# Mutations in a minibinder against ribosomal protein bL12

The target is the bacterial large ribosomal subunit protein bL12.

Target sequence: MSEEATAVAEYSAEAKELGDKIANMTLKQAKELSDYLKDEHGIEPAAGGGAVMVAAGGEGGGEAAAEQTEFDVVLTAFGDKKLNVVKVVKNLTGASLMEAKKMVEGVPATLKEGVSKEEAEKVKAEVEEAGGSVELK

Starting binder sequence: SEARRRYLELRRELAAIEDPGAEGMVRVLDRAYEKGDDRLLMRIVDMIEAWFGSPEPEEEPEEFIARLEAVLN

A model of the two together, with the target as the first chain:
């Protein structure tokens, strides 16, 4: 009973076994594998056409990580604990209490611009803990 | 006077938030003002400003207001 996929004889037992392992990976394991491939071989597992150009010009030091490096943190809602969100926004932006209140009431409001992913996620977590909603852009 | 000026400004800012916690702080602030003790008023103003200046929301507004009320007694 052969349920061969269709097109290519390159679906050897090895390819299928590796595919099954990848399909069973947790998201965390998939991220580690992606990082390893980038570090070891300069391979970007992007879904797109970026990989084509790497073959032609790879000597220049690889455009492997298409991952965004600067983020804007945008408050989209303040939830049920408005005062806690106003406090967090005031501390994050360094604004006066009046300005922070205006930002919270005027959602969507940009809290940070051009920060690292780690900083953006930290800010998002702080605002969400206070009851607000945040998007990273 | 400086105490009165800081009180009026902080009160205005808190009232504009339109939040039950901010309203509770306004009530404590008004009680401190009515006592006529400028040191107590400034202490309450300082405590409220410090709460907003804290980088972490470790204390809920209701708990903080209870602390303010204890200072008034």
């Amino acid at each position: 009973m052969s349920e061969e996929a269709t097109a290519v004889a390159e679906y050897s037992a090895e390819a299928k076994e590796l595919g099954d392992k990848i399909a069973n990976m947790t998201l965390k394991q998939a991220k580690e594998l992606s990082d390893y491939l980038k570090d070891e071989h300069g391979i970007e597992p992007a879904a797109g056409g970026g990989a084509v150009m790497v073959a032609a010009g790879g000597e220049g030091g690889g455009e492997a990580a298409a991952e965004q490096t600067e983020f804007d943190v945008v408050l989209t809602a303040f939830g049920d604990k408005k005062l806690n969100v106003v406090k967090v926004v005031k501390n994050l932006t360094g604004a006066s209490l009046m300005e922070a209140k205006k930002m919270v009431e005027g959602v969507p409001a940009t809290l940070k611009e051009g920060v690292s992913k780690e900083e953006a996620e930290k800010v998002k977590a702080e605002v969400e803990e206070a009851g607000g909603s945040v998007e990273l852009k | 006077s400086e105490a009165r000026r800081r009180y009026l400004e902080l009160r205005r800012e808190l009232a504009a938030i339109e939040d039950p916690g901010a309203e509770g702080m306004v009530r404590v602030l008004d009680r401190a003002y009515e006592k006529g003790d400028d040191r107590l008023l400034m202490r309450i103003v300082d405590m409220i400003e410090a709460w907003f200046g804290s980088p972490e929301p470790e204390e809920e507004p209701e708990e903080f207001i209870a602390r303010l009320e204890a200072v008034l007694n």

All structures and binding outcomes here are computed predictions, not measurements.

## The loop after helix 3 and the end of helix 1

The first trial mutates binder proline 57 to leucine, and the design ranks better. In the loop after helix 3, the proline only grazes target Lys87 and Val88, whereas leucine packs against target Asn84, Val88, Glu129 and Ala130. Its longer nonpolar side chain probably covers a patch that proline cannot reach. Although binder Ile17 loses its backbone hydrogen bond to target Lys82, this design becomes the baseline.

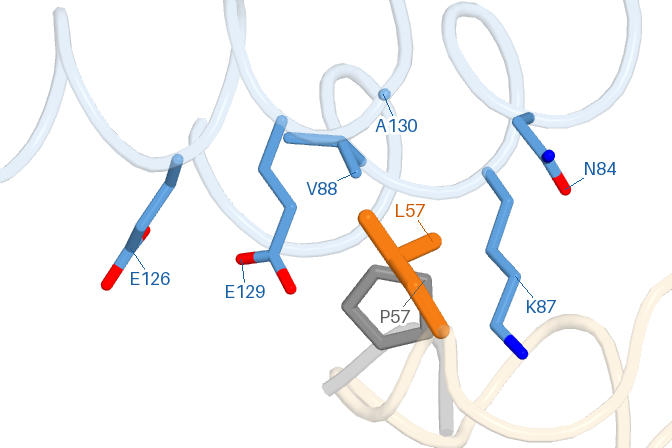
Proline 57 to leucine, with the old side chain in gray, the new one in orange and target residues, including Asn84, Val88 and Ala130, in blue. These views use one predicted model apiece and draw its polar contacts as dashes; the text counts only contacts that most of the models share.

The next trial combines arginine 11 to lysine, isoleucine 17 to phenylalanine, glutamate 56 to aspartate and arginine 67 to lysine. Computed binding is about unchanged, and the baseline stays. At the end of helix 1, Phe17 keeps the packing against target Leu83, Leu97 and Lys101, adds Val86 and restores the bond to Lys82. Lost packing at binder Glu13, Ala16 and Phe52 may offset these gains. Asp56 retains a backbone hydrogen bond to target Lys87, and positions 11 and 67 lie outside the interface.

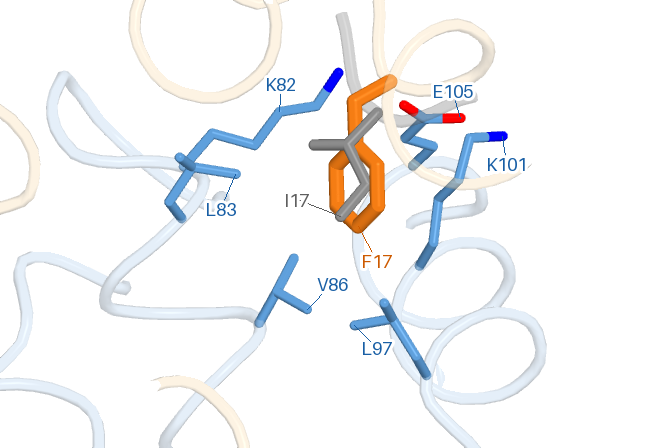
Isoleucine 17 to phenylalanine, beside target Lys82, Leu83, Val86, Leu97 and Lys101.

Valine 45 to isoleucine, leucine 57 to tyrosine, phenylalanine 64 to leucine and valine 71 to isoleucine together rank about level with the baseline and are not kept. Of these positions only 57 touches the target, and tyrosine gives up the leucine's packing. New hydrogen bonds from binder Ile17 and Asp19 to target Lys82 may compensate for this and other lost contacts.

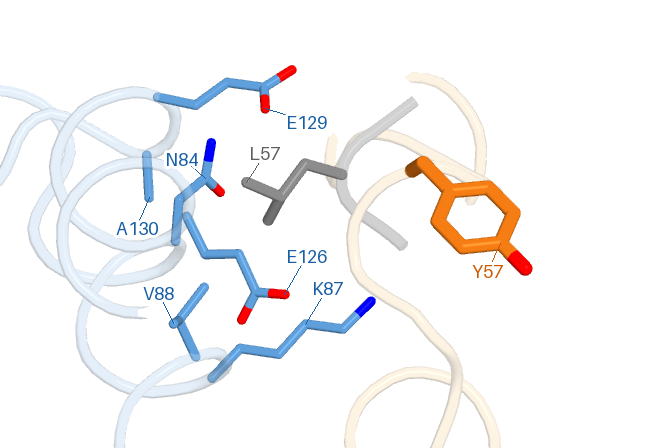
Leucine 57 to tyrosine, with target Asn84, Val88, Glu129 and Ala130.

Mutating proline 55 to alanine makes little difference to computed binding, so the proline stays. Alanine sits more closely against target Asn91, and binder Ile17 regains its bond to target Lys82, but neither contact brings a clear benefit.

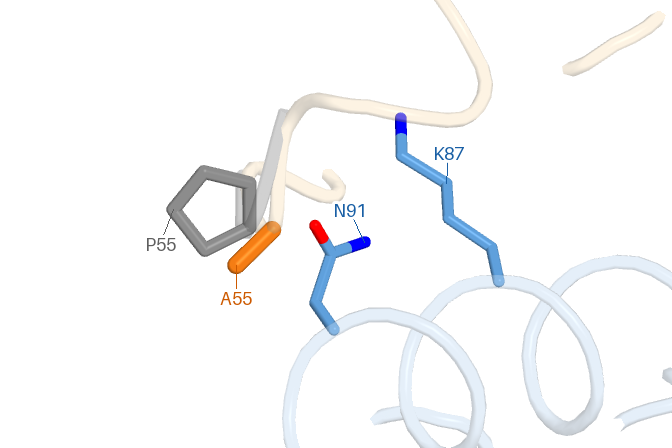
Proline 55 to alanine, near target Lys87 and Asn91.

With glutamate 56 to glycine, the modelled interface improves, and the mutation joins the baseline. Both residues bond to target Lys87 through the backbone, so that contact needs no side chain. Glycine's flexibility may let the loop settle more comfortably. Elsewhere, binder Ile17 and Asp19 gain hydrogen bonds to target Lys82, while Glu13 and Ile17 leave target Leu97 and Phe52 loses its bond to target Asn91.

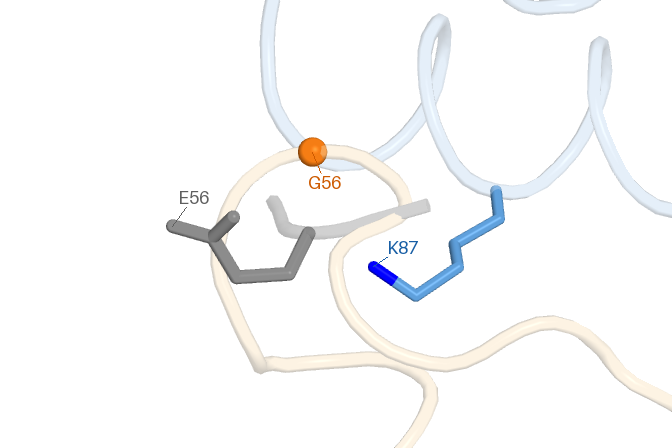
Glutamate 56 to glycine, next to target Lys87.

## The surface around target Leu83 and Leu97

Aspartate 19 to asparagine makes the design less likely to bind, by the model, and is dropped. From the loop after helix 1, Asp19 hydrogen-bonds to the backbone of target Lys82 and Leu83. Asparagine keeps the packing against Leu83 but loses the bonds. A likely reason is that a charged carboxylate is the better partner for the exposed backbone NH groups at the start of a helix.

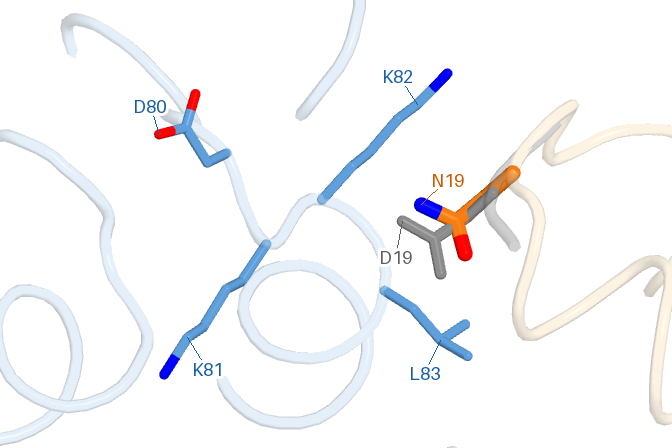
Aspartate 19 to asparagine, with target Asp80, Lys81, Lys82 and Leu83.

A trial of alanine 16 to aspartate, aspartate 19 to leucine, glycine 21 to proline and phenylalanine 52 to tyrosine ranks far worse. The model cannot place this binder reliably, so its contacts are unknown. Leucine cannot make the side-chain hydrogen bonds of Asp19, and tyrosine adds a hydroxyl to a ring that lies against target Leu83 and Leu97. Either could contribute, but the trial does not separate the mutations.

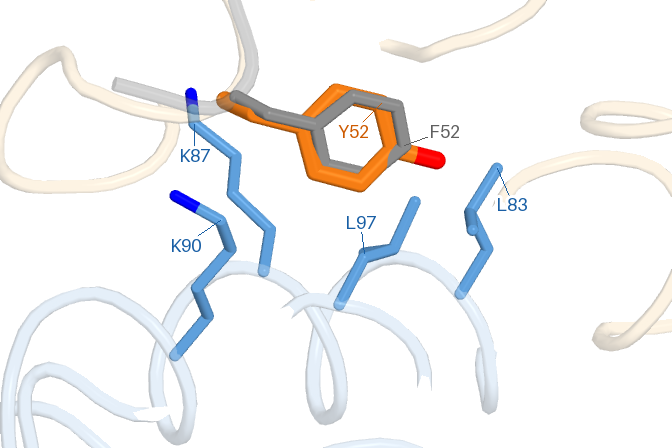
Phenylalanine 52 to tyrosine, with target Leu83, Lys87, Lys90 and Leu97.

When phenylalanine 52 to tryptophan is tried alone, computed binding goes down. Phe52, on helix 3, rests against target Leu83, Lys87, Lys90 and Leu97. Tryptophan trades Lys90 for Val86, and binder Ile17 stops packing against target Lys82. The larger ring appears to fit this site less well, despite making plenty of contact.

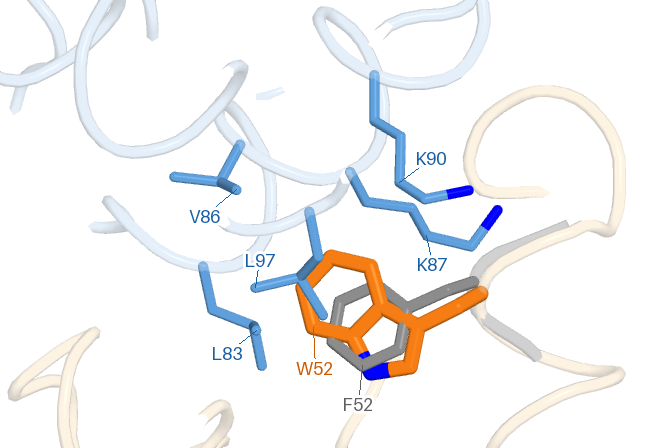
Phenylalanine 52 to tryptophan, among target Leu83, Val86, Lys87, Lys90 and Leu97.

Phenylalanine 52 to histidine also ranks worse, leaving Phe52 in the baseline. Histidine holds on to target Leu83 and Leu97 and gains a backbone hydrogen bond to Asn91, but no longer packs against Lys87 or Lys90. A smaller, more polar ring is probably a poorer match for a surface built from leucines and the hydrocarbon stems of lysines.

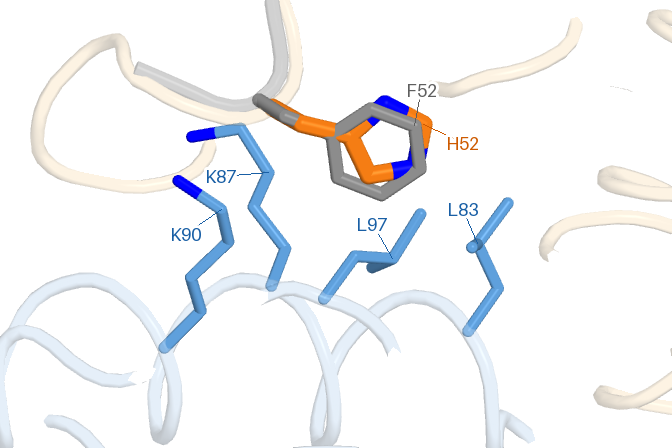
Phenylalanine 52 to histidine, among target Leu83, Lys87, Lys90 and Leu97.

The next trial makes the mutations glutamate 13 to leucine, glycine 21 to phenylalanine, tryptophan 51 to glutamine and serine 54 to leucine. The modelled interface deteriorates sharply. The binder docks differently, with Leu13 moving from target Met98 to Leu83, Asn84 and Lys87, and Phe21 landing on target Leu97 and Met98. Gone are the packing of Trp51 against target Leu83 and Lys87 and the hydrogen bonds of Ser54 to target Lys87 and Asn91. Removing these anchors while adding nonpolar groups elsewhere may encourage the rearrangement.

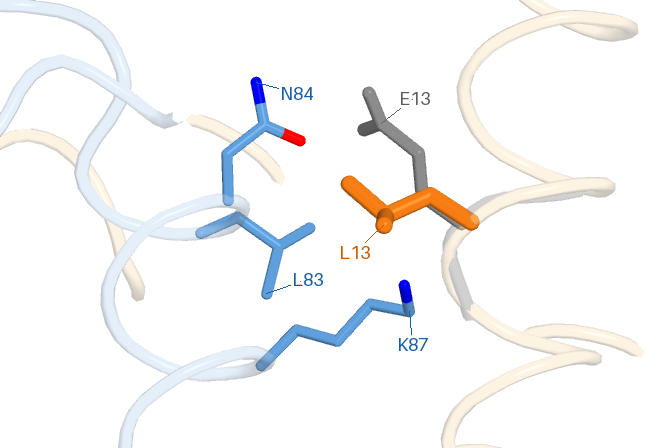
Glutamate 13 to leucine in superimposed binders, with target Leu83, Asn84 and Lys87.

## The rim and its neighboring core positions

Alanine 16 to glycine, glutamate 18 to arginine, leucine 57 to isoleucine and glutamate 60 to serine together lower computed binding. Gly16 replaces packing against target Lys101 with a backbone hydrogen bond, Ile57 exchanges target Val88 for Glu129, and Ser60 loses a faint contact with target Asn84. Position 18 remains marginal, but its neighbor Asp19 loses the bond to target Lys82. That loss, or glycine's tendency to loosen a helix, could account for the decline.

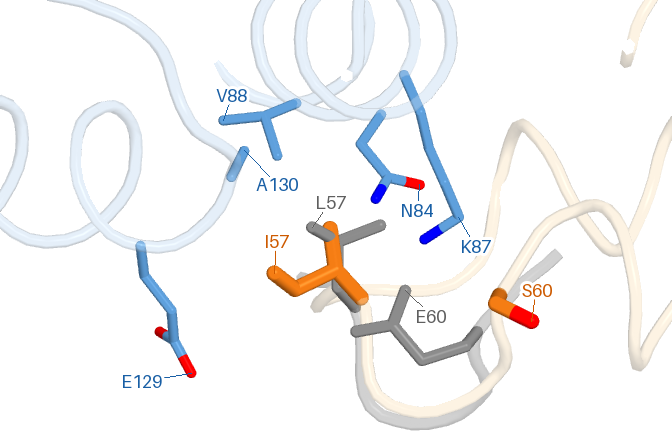
Leucine 57 to isoleucine and glutamate 60 to serine, with target Asn84, Val88, Glu129 and Ala130.

With isoleucine 17 to tryptophan, glycine 21 to methionine, phenylalanine 52 to glycine and glycine 53 to aspartate, the design is far less likely to bind, by the model. No dependable arrangement of the complex emerges. In the baseline, Ile17 and Phe52 both lie against target Leu83, so enlarging one and stripping the other of its side chain plausibly disrupts the nonpolar core.

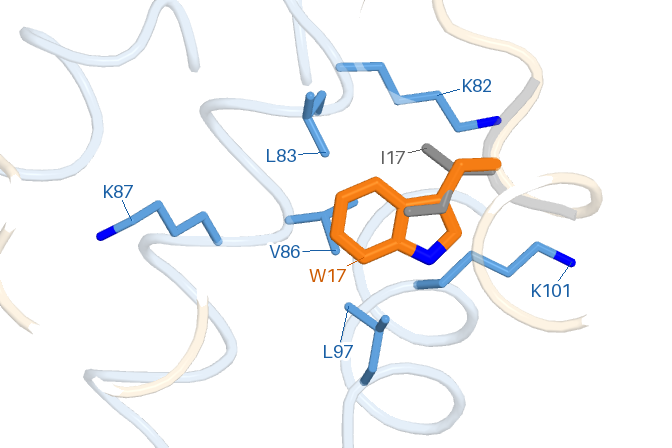
Isoleucine 17 to tryptophan, overlaid on the baseline pose, with target Lys82, Leu83, Val86 and Leu97.

Glutamate 13 to valine, glycine 53 to serine, glutamate 60 to glutamine and proline 61 to threonine rank worse as a set. Val13 adds target Leu97 to its contact with Met98, Ser53 only brushes target Lys90 and Asn91, and Gln60 makes no lasting contact. On helix 4, Thr61 hydrogen-bonds to target Asn84 but gives up the proline's packing against Leu83 and Asn84, which may outweigh the gains.

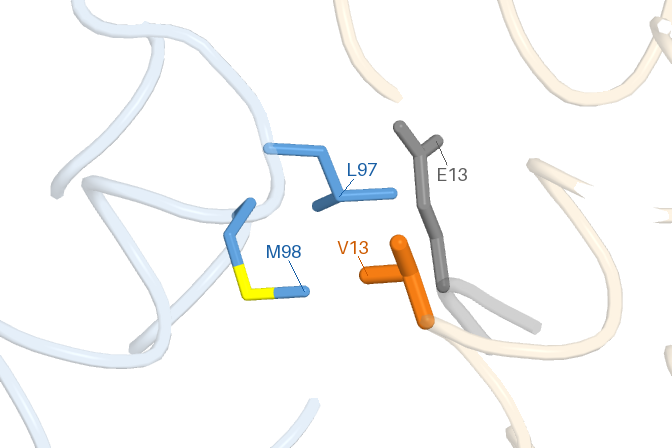
Glutamate 13 to valine, beside target Leu97 and Met98.

After glutamate 13 to histidine, alanine 16 to glutamate, alanine 22 to valine and methionine 25 to tyrosine, computed binding goes down. His13 stays on target Met98, and Glu16 shifts there from target Lys101. Val22 and Tyr25, on helix 2, close in on target Leu83, while binder Ile17 loses its packing against target Lys82. These mixed changes do not clearly explain the result.

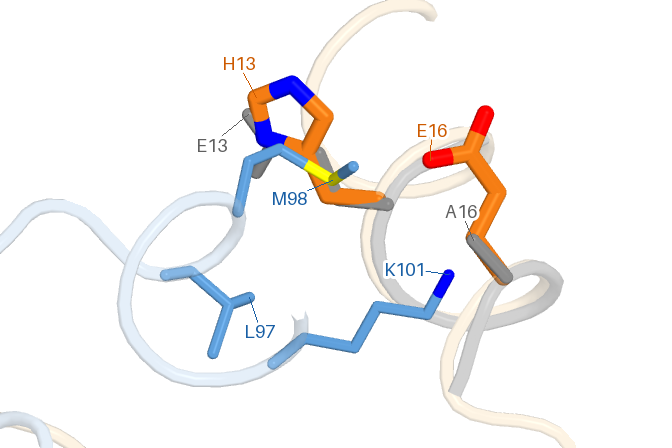
Alanine 16 to glutamate and glutamate 13 to histidine, with target Leu97, Met98 and Lys101.

Another trial joins glutamate 2 to tyrosine, glycine 53 to asparagine, glycine 56 to glutamate and leucine 57 to glycine, and it ranks far worse. The binder takes a different pose, with Asn53 bonded to target Lys82 and Gly57 skimming target Met98, Lys101 and Lys102. Tyr2 and Glu56 make no stable contact. The set removes both earlier improvements, which probably costs the loop its hold around target Lys87 and Val88.

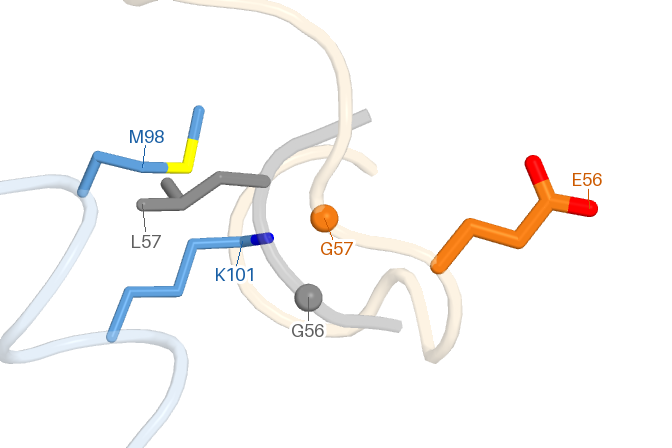
Leucine 57 to glycine and glycine 56 to glutamate in superimposed binders, with target Met98 and Lys101.

Glutamate 13 to tryptophan, alanine 16 to tyrosine, isoleucine 17 to lysine and tryptophan 51 to aspartate send computed binding steeply down. The binder's placement is too uncertain to assign contacts. Charges replace nonpolar side chains that cover target Leu83, and large rings arrive at positions facing target Met98 and Lys101, so both lost burial and crowding are possible causes. The baseline still carries only the Leu57 and Gly56 mutations.

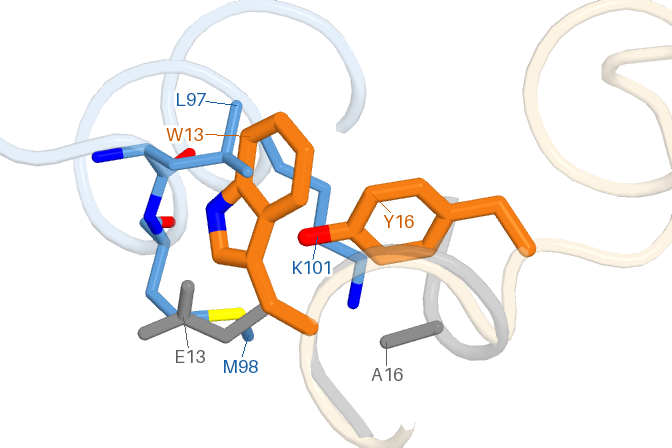
Alanine 16 to tyrosine and glutamate 13 to tryptophan, overlaid on the baseline pose, with target Leu97, Met98 and Lys101.

## Helix 2 and the end of helix 3

With glutamate 9 to arginine, glycine 21 to aspartate, glycine 53 to aspartate and glutamate 69 to arginine, the modelled interface improves, and all four enter the baseline. Where Gly53 hardly reaches target Asn91, Asp53 forms a salt bridge with target Lys90, and neighboring Phe52 recovers its backbone bond to Asn91. Asp21 remains at the fringe of target Leu83, and the arginines are away from the interface. The charge pair is the likeliest contributor, though it is not tested alone, and Asp53 does not rescue the earlier variant lacking Phe52.

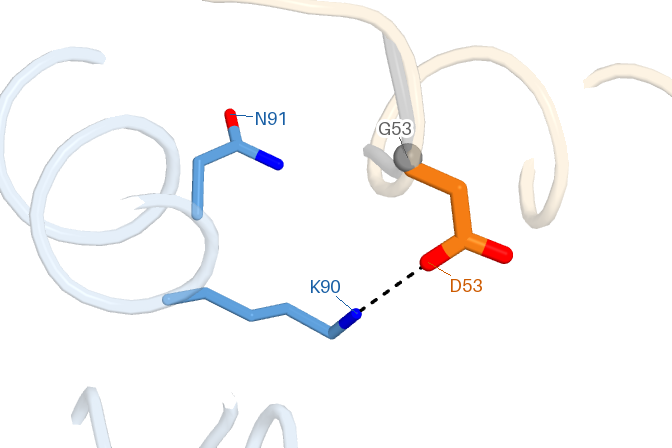
Glycine 53 to aspartate, beside target Lys90 and Asn91.

Arginine 5 to methionine, methionine 25 to phenylalanine, valine 28 to histidine and proline 55 to asparagine make the design more likely to bind, by the model, and are all carried forward. Phe25 packs against target Leu83, which methionine only grazes. Asn55 stays in light contact with target Lys87 and Asn91, and positions 5 and 28 have no steady partner. Fuller burial of Leu83 may help, but Phe25 cannot take sole credit, and Tyr25 makes the same contact in a set that ranks worse.

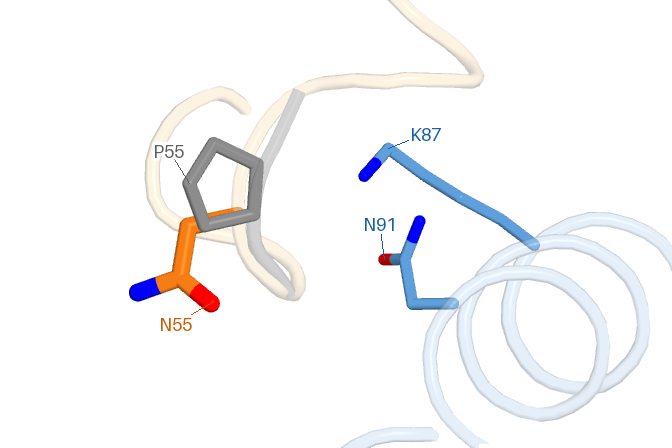
Proline 55 to asparagine, near target Lys87 and Asn91.

Phenylalanine 52 to tryptophan is tried again on this baseline, and the design ranks far worse. The pose changes: Trp52 keeps target Leu83 and Leu97, but packs against Val86 in place of Lys87 and makes its backbone bond to Lys82 in place of Asn91. The penalty is larger than before, perhaps because the revised interface has less room for the bigger ring. Phe52 is retained.

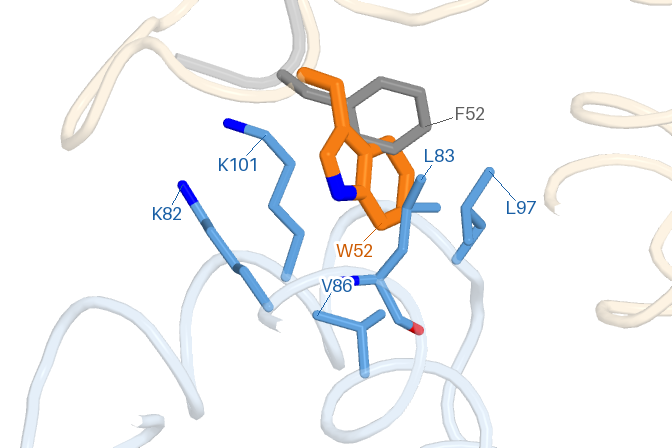
Phenylalanine 52 to tryptophan in superimposed binders, with target Lys82, Leu83, Val86 and Leu97.

## The interface as a whole

The best design carries Met5, Arg9, Asp21, Phe25, His28, Asp53, Asn55, Gly56, Leu57 and Arg69. It ranks far better than the starting binder, and its interface is predicted with confidence.

Final binder sequence: SEARMRYLRLRRELAAIEDPDAEGFVRHLDRAYEKGDDRLLMRIVDMIEAWFDSNGLEEEPEEFIARLRAVLN

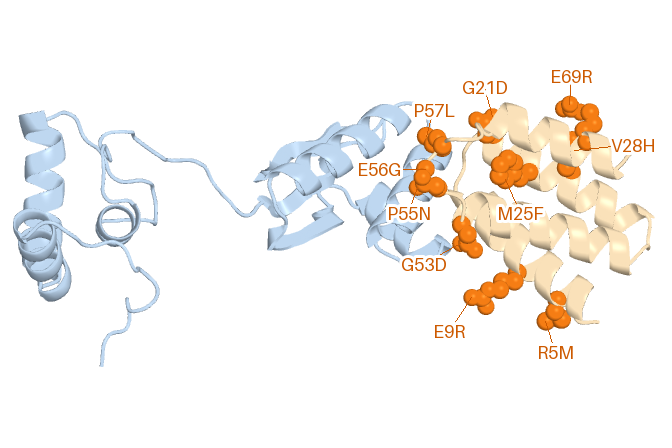
The final complex, with the target in pale blue, the binder in pale orange and side chains that differ from the start as orange spheres.

The predictions favor a binder that surrounds target Leu83 with nonpolar side chains, here Ile17, Ala22, Phe25, Trp51, Phe52 and Pro61. Position 52, which also reaches target Lys87 and Leu97, does best with phenylalanine, as both tryptophan and histidine lower computed binding on their own. Position 17 tolerates phenylalanine in one combination.

Around this core, the model prefers aspartate to asparagine at position 19, where it bonds to the backbone of target Lys82 and Leu83. In the loop after helix 3, it favors glycine at 56 and leucine at 57, the latter against target Val88 and Ala130, while Ser54 supplies hydrogen bonds to target Lys87 and Asn91. An aspartate at 53 facing target Lys90 and a phenylalanine at 25 look useful, although their support comes only from combined mutations.

The predictions argue against resizing the ring at 52 or removing the carboxylate at 19. They also disfavor combinations that put charged or polar residues at 17 and 51, or glycine at 52 or 57, all of which shift the modelled pose or leave it undefined.